Side-chain swaps in a minibinder against a Tepidimonas DUF1850 protein

The surface this binder covers on its target, a DUF1850 domain-containing protein from Tepidimonas, is mostly beta strand, with a short helical stretch and a few loops. It mixes aromatic and aliphatic side chains with polar and charged ones.

Target sequence: MAWALCVAWAASAALLTSPVSPDPDAGEALWPAGTLTLAWQHTIERVRWEEDYALPRASDEPPLLLATAARVRGSGAGMEPAPDARWQGGWYVWSPQRRLPALHLAHSAYATDHTLCLDGRCAPLTRWLPSAAPPTSGVVRLRACRAPD

Starting binder, 94 residues: MKPNYFLALQQIFEDKELEKKIRKLFEKYAGDNFEVSRMASGIPFFAAPVSLSKEEVKEIAKEYSKKGVIVFVGRPDGPHLYSPKEEILEFLKQ

Modelled complex:
Amino acid sequence: MAWALCVAWAASAALLTSPVSPDPDAGEALWPAGTLTLAWQHTIERVRWEEDYALPRASDEPPLLLATAARVRGSGAGMEPAPDARWQGGWYVWSPQRRLPALHLAHSAYATDHTLCLDGRCAPLTRWLPSAAPPTSGVVRLRACRAPD
Amino acid sequence: MKPNYFLALQQIFEDKELEKKIRKLFEKYAGDNFEVSRMASGIPFFAAPVSLSKEEVKEIAKEYSKKGVIVFVGRPDGPHLYSPKEEILEFLKQ
Repeated sequence: MAWALCVAWAASAALLTSPVSPDPDAGEALWPAGTLTLAWQHTIERVRWEEDYALPRASDEPPLLLATAARVRGSGAGMEPAPDARWQGGWYVWSPQRRLPALHLAHSAYATDHTLCLDGRCAPLTRWLPSAAPPTSGVVRLRACRAPD
Repeated sequence: MKPNYFLALQQIFEDKELEKKIRKLFEKYAGDNFEVSRMASGIPFFAAPVSLSKEEVKEIAKEYSKKGVIVFVGRPDGPHLYSPKEEILEFLKQ
């Protein structure tokens, strides 16, 4: 079994569970990958943010995303820089090194212009969802899962 | 007792005092039954089914939108979460 990113619209009940296997009845889309990058810009502040995560590698690892890097372009308004944050080419960059069971992303016309990259292949977040995303707002869950053989 | 809304709050920036207020809000209306997740940047997201009056939902949407929080509200098992505040207020008229 290979590790993958499972992507779904989160129903209220699904937010309370984090199974290792994909849930095809919940309509999760499954994308084999080793790494992901999440990028967005807040429309009011116009501050671009990017975050890198690693999926698990060994089959016996827990289904956790490892936050390996974070960066914010420009001033980083409202953010307190990490002690190891460095200015690099117009970005503040640091290494959070945090393990997360899932990411929950607000999707709305107001605040979400997320781009998701899997192993360097990038598309708008809605392209990765299991069906054409509704045109309305919602919550998207990203989690590590195991691809079936 | 039974949840009547699904509530989600996404901070735009890391703000520890605001996060503490939001956690207390979810503890009050969802008990231990809520999700907290963080992005690599530390920005938190809270979500749960909740038991709230219509007036409490209006107050939350108004107050937290002023604080730079993205507020989503919907039915506990429905397909839609409404945002921003103006759409939440319209949803509550239903």

Nothing here was measured: every structure and every effect on binding was predicted by computation. Each mutant was made from the best design so far, the incumbent, and compared with it.

1. L81H replaced a leucine in a binder loop with histidine. The starting design had no reliable placement on the target, so the leucine's contacts were unknown. Relative to the incumbent, predicted binding deteriorated, and the swap was dropped. Histidine is more polar than leucine, but the mutant could not be placed reliably either, leaving no structural explanation.

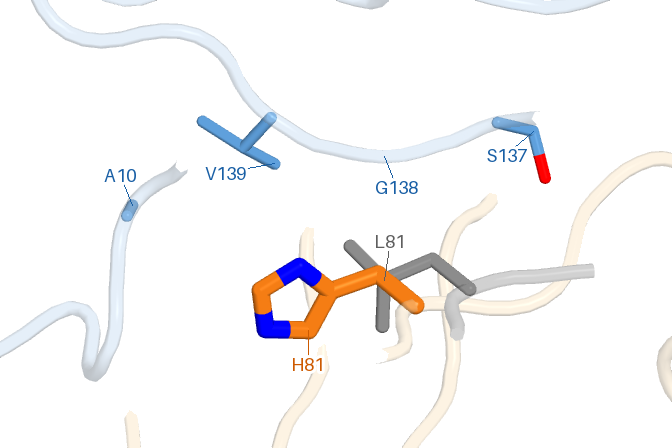
L81H near target Ala10, Ser137, Gly138 and Val139, with the old side chain gray, the new one orange and the target's residues blue. Dashes in these pictures mark polar contacts in a single prediction; only those that persist from model to model count as bonds in the text.

2. P76K put a flexible, positively charged lysine in place of binder Pro76, a loop residue with no assignable partners. The computed verdict was neutral, so the starting design stayed. The binding mode remained uncertain, and there was no sign that freeing the backbone or adding charge here mattered.

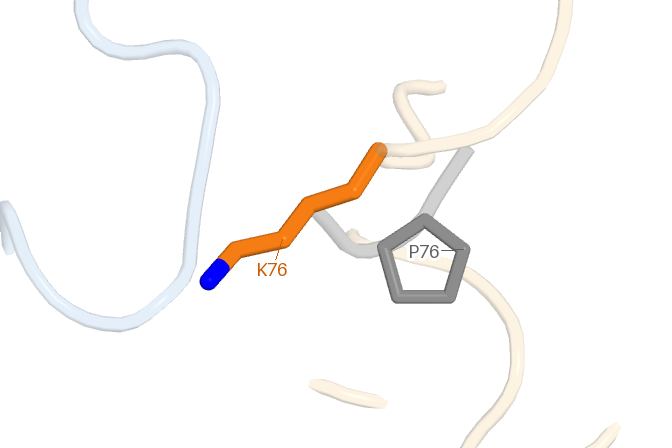
P76K, with the old binder laid onto the new pose and no target residue close enough to draw.

3. L81P exchanged binder Leu81, its contacts still undefined, for proline, which restricts the loop backbone. The verdict was essentially unchanged predicted binding, and leucine was retained. Pro81 did rest against target Gly138 in the model, but that small contact brought no evident advantage.

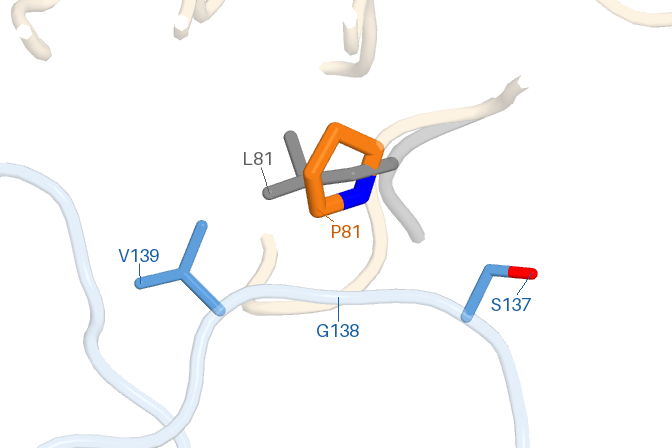
L81P beside target Ser137, Gly138 and Val139.

4. F72R turned a phenylalanine in the binder's fourth strand, also without established contacts, into arginine. Introducing it decreased the predicted affinity, and Phe72 stayed. No trustworthy pose emerged to say why, although a charged side chain may be a poor substitute where a strand packs through an aromatic ring.

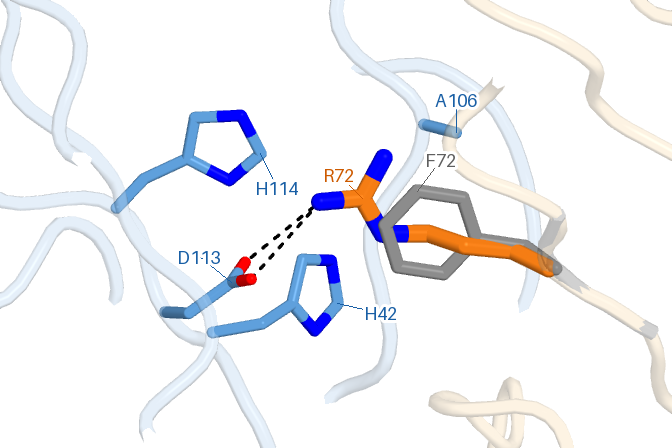
F72R, with the old binder laid onto the new pose, near target His42, Ala106, Asp113 and His114.

5. E35L traded a binder loop glutamate, whose partners were likewise unknown, for leucine. Against the target, this form was predicted to perform far better than the incumbent, and it took over. Leu35 packed against target Leu15 and His104. A hydrophobic contact there plausibly helped a poorly anchored binder settle into one position.

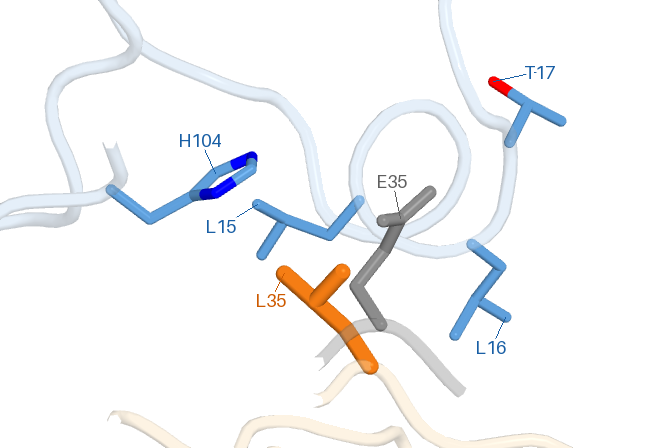
E35L with target Leu15, Leu16, Thr17 and His104.

6. E14Y placed tyrosine in a binder loop where Glu14 had only grazed target Gly78 and Glu80. Predicted binding improved greatly, and the swap joined E35L in the incumbent. Tyr14 lay against target Met79. Elsewhere, binder Gln10 gained a hydrogen bond to the backbone of target His104, and binder Phe13 and Met39 picked up target His42 and Leu103, respectively. Binder Leu35 lost its packing on target His104, binder Phe72 its packing on target His107, and binder Leu81 its backbone hydrogen bond to target Ser137. Aromatic rings pair well with methionine, and removing an acid near target Glu80 may have eased repulsion, though the wider rearrangement could have mattered as much.

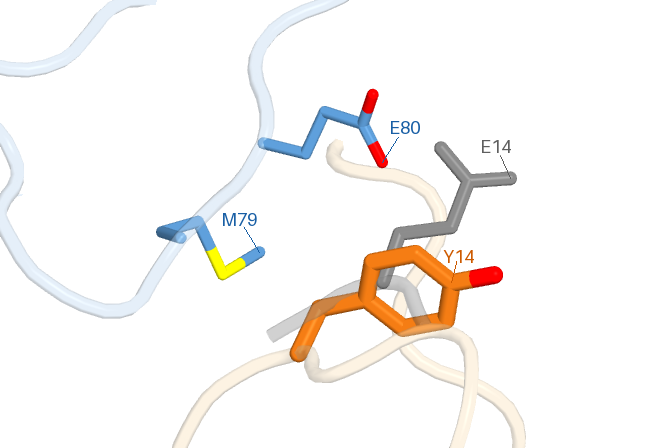
E14Y next to target Met79 and Glu80.

7. A40Q lengthened binder Ala40, a loop residue that sat against target Glu51 and Tyr53 and hydrogen-bonded to the latter through its own backbone. The computed verdict was a large loss, so alanine stayed. The mutant no longer had a dependable pose. Most likely, a site that fitted a methyl group had no room for glutamine.

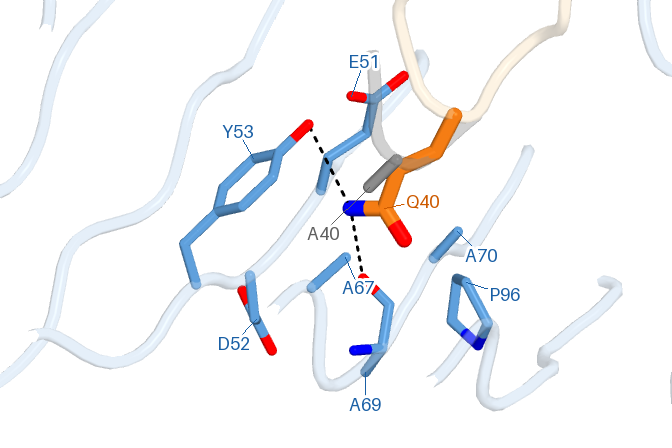
A40Q among target residues including Glu51, Tyr53, Ala67 and Pro96.

8. R38M removed the charge from Arg38 in the binder's second strand, which made only glancing contact with target Arg98 and Leu100. The verdict was sharply reduced predicted binding, and the swap was rejected. Met38 brushed the same residues plus target Leu103. Meanwhile, binder Gln10 lost its hydrogen bonds to the backbones of target His104 and Ala106, along with its packing on the latter. The arginine may therefore have supported the interface indirectly, despite touching so little itself.

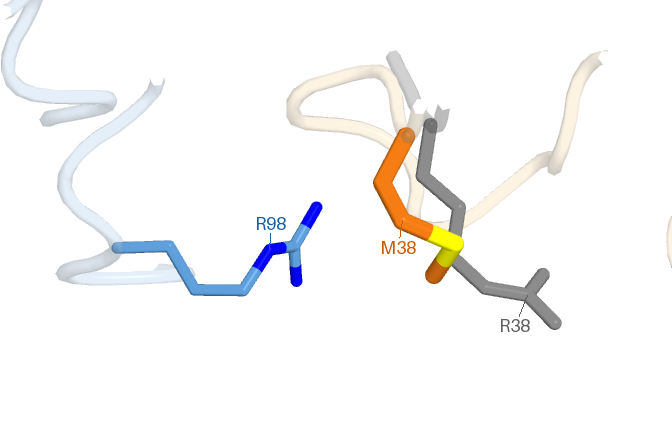
R38M alongside target Arg98.

9. F6V shrank Phe6 in the binder's first strand, where the ring packed against Ser12, Leu15 and Leu16 of the target helix. Introducing it increased the predicted affinity, and it was carried forward. Val6 kept target Ser12 and Leu16, while binder Ala47 reached target Leu15 and binder Leu81 reached target Ser12. Binder Arg38 also gained a backbone hydrogen bond to target Arg98, although binder Pro84 left target Tyr110. Valine suits strands, and its smaller size probably let other residues approach the helix.

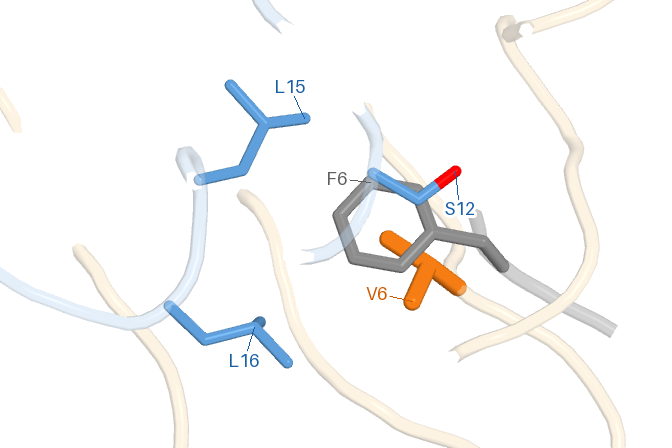
F6V facing target Ser12, Leu15 and Leu16.

10. L35F enlarged binder Leu35, which by then only skimmed target Leu15 and His104. This form was modelled as on a par with the incumbent and was not adopted. Phe35 packed against target His104, so extra contact from this loop apparently counted for little at this stage.

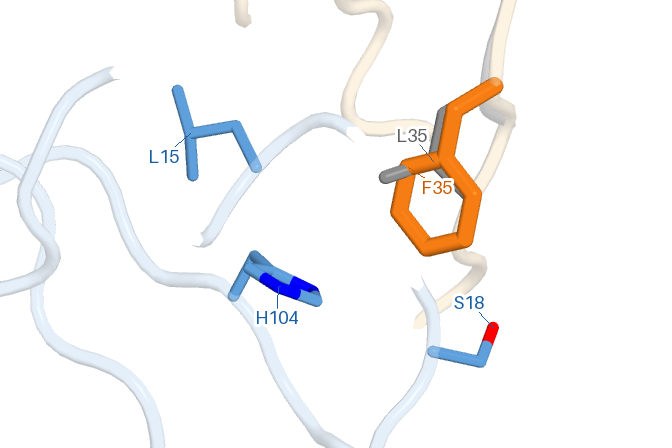
L35F near target Leu15, Ser18 and His104.

11. A40L put a branched hydrophobic side chain at binder Ala40, still nestled against target Glu51 and Tyr53 with its backbone bond to Tyr53. Predicted binding deteriorated severely, and the incumbent stood. The pose shifted, with Leu40 packing against target Ala67, Pro96 and Arg98 and bonding through its backbone to target Glu51. Some contacts formed elsewhere, but the losses included the hydrogen bonds from binder Gln10 to target His104 and from binder Arg38 to target Arg98. Since polar glutamine and nonpolar leucine both fared badly, size was the likely problem.

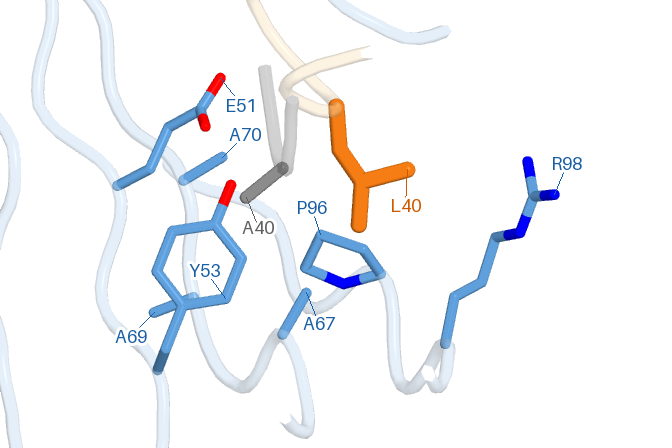
A40L amid target residues including Glu51, Tyr53, Ala67, Pro96 and Arg98.

12. A47M extended Ala47 in the binder's third strand, where it touched target Leu15. The computed verdict was a loss, and alanine remained. Met47 still met target Leu15, but binder Phe45 and Leu81 no longer did. Binder Ser83 gained a backbone hydrogen bond to target Ser137, and binder Pro84 regained target Tyr110. The longer side chain seemed to crowd two hydrophobic partners off the helix, outweighing those additions.

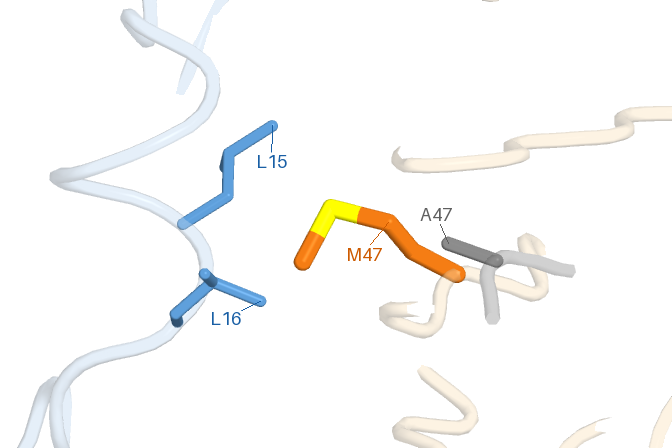
A47M beside target Leu15 and Leu16.

13. K16E reversed the charge of Lys16 in the binder's first helix, which lightly touched target Glu80. The verdict was about the same predicted binding, so lysine stayed. Glu16 made no lasting contact with the target, and the bond from binder Ser83 to target Ser137 appeared again. Any attraction between the lysine and the target's glutamate was probably minor.

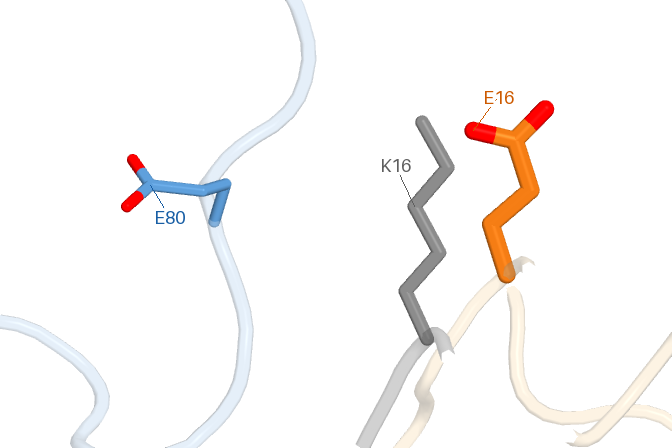
K16E with target Glu80.

14. I12P substituted proline for binder Ile12, a loop residue packed against target Ala111. Introducing it lowered the predicted affinity, and it was discarded. Pro12 merely brushed target His42, and binder Phe72 came away from target Ser137. New contacts from binder Leu35, Ser83 and Pro84 did not compensate. Proline likely both removed useful packing and constrained the loop unfavorably.

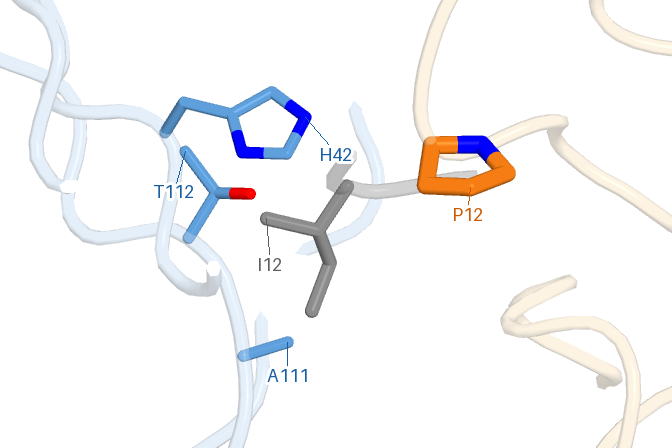
I12P near target His42, Ala111 and Thr112.

15. L35E restored the starting glutamate at binder position 35, where leucine had only marginal contact with target Leu15 and His104. This form was predicted to perform better than the incumbent and replaced it. Glu35 had no persistent target partner. Binder Ser83 gained its backbone bond to target Ser137, but that had also appeared in neutral and losing mutants, so the contacts did not explain the gain. Perhaps leucine helped while the binder lacked other anchors, and glutamate suited the position once it had drawn away from the target.

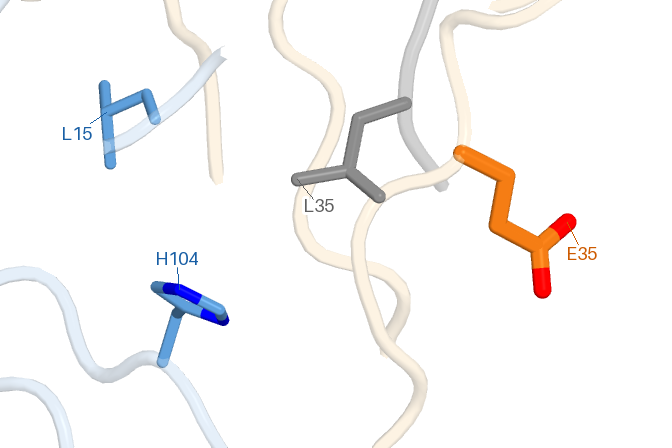
L35E next to target Leu15 and His104.

The best design overall differed from the start only by F6V and E14Y. It was predicted to bind far better than the start, and its interface was modelled with confidence.

Final binder: MKPNYVLALQQIFYDKELEKKIRKLFEKYAGDNFEVSRMASGIPFFAAPVSLSKEEVKEIAKEYSKKGVIVFVGRPDGPHLYSPKEEILEFLKQ

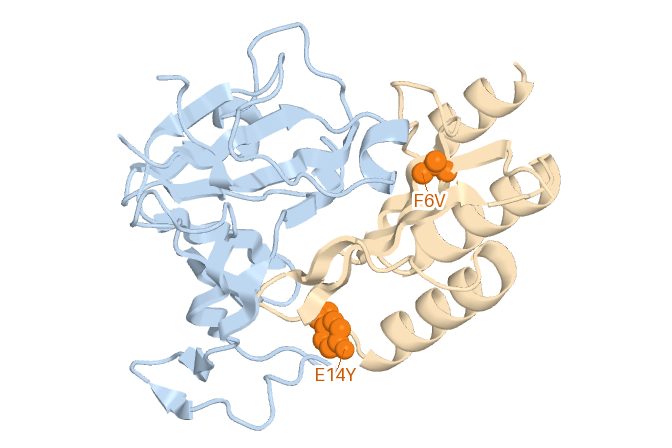
The whole final complex, with the target pale blue, the binder pale orange and the side chains changed by F6V and E14Y as orange spheres.

Along the target's strands, the predictions favored a close fit with backbone hydrogen bonding. Binder residues Val36 to Ser41 carried much of it, with Met39 packed against target Trp40, Glu51, Leu103 and Leu105. Binder position 40 needed to stay small, and position 38 strongly preferred arginine to methionine. Binder Gln10 bonded to the backbones of target His104 and Ala106, while binder Phe13 lay against target Trp40, Gln41, His42, Trp49 and Met79. The binder's Gln10, Phe13 and Met39 were never swapped, so their importance was inferred from contacts alone.

At the target helix, the predictions favored compact hydrophobic residues, binder Val6 and Ala47, which apparently left room for binder Phe45 and Leu81. Elsewhere in the binder, they preferred phenylalanine at 72, which ended up against target Ala106 and Ser137 to Val139, and tyrosine over glutamate at 14, although Tyr14 was not among the final model's steady contacts. They argued against added bulk at binder positions 40 and 47, proline at 12 and, on the weaker evidence of uncertain poses, arginine at 72 and histidine at 81. Binder position 35 had no fixed preference, so a swap favored early is worth retesting once the rest of the interface has changed.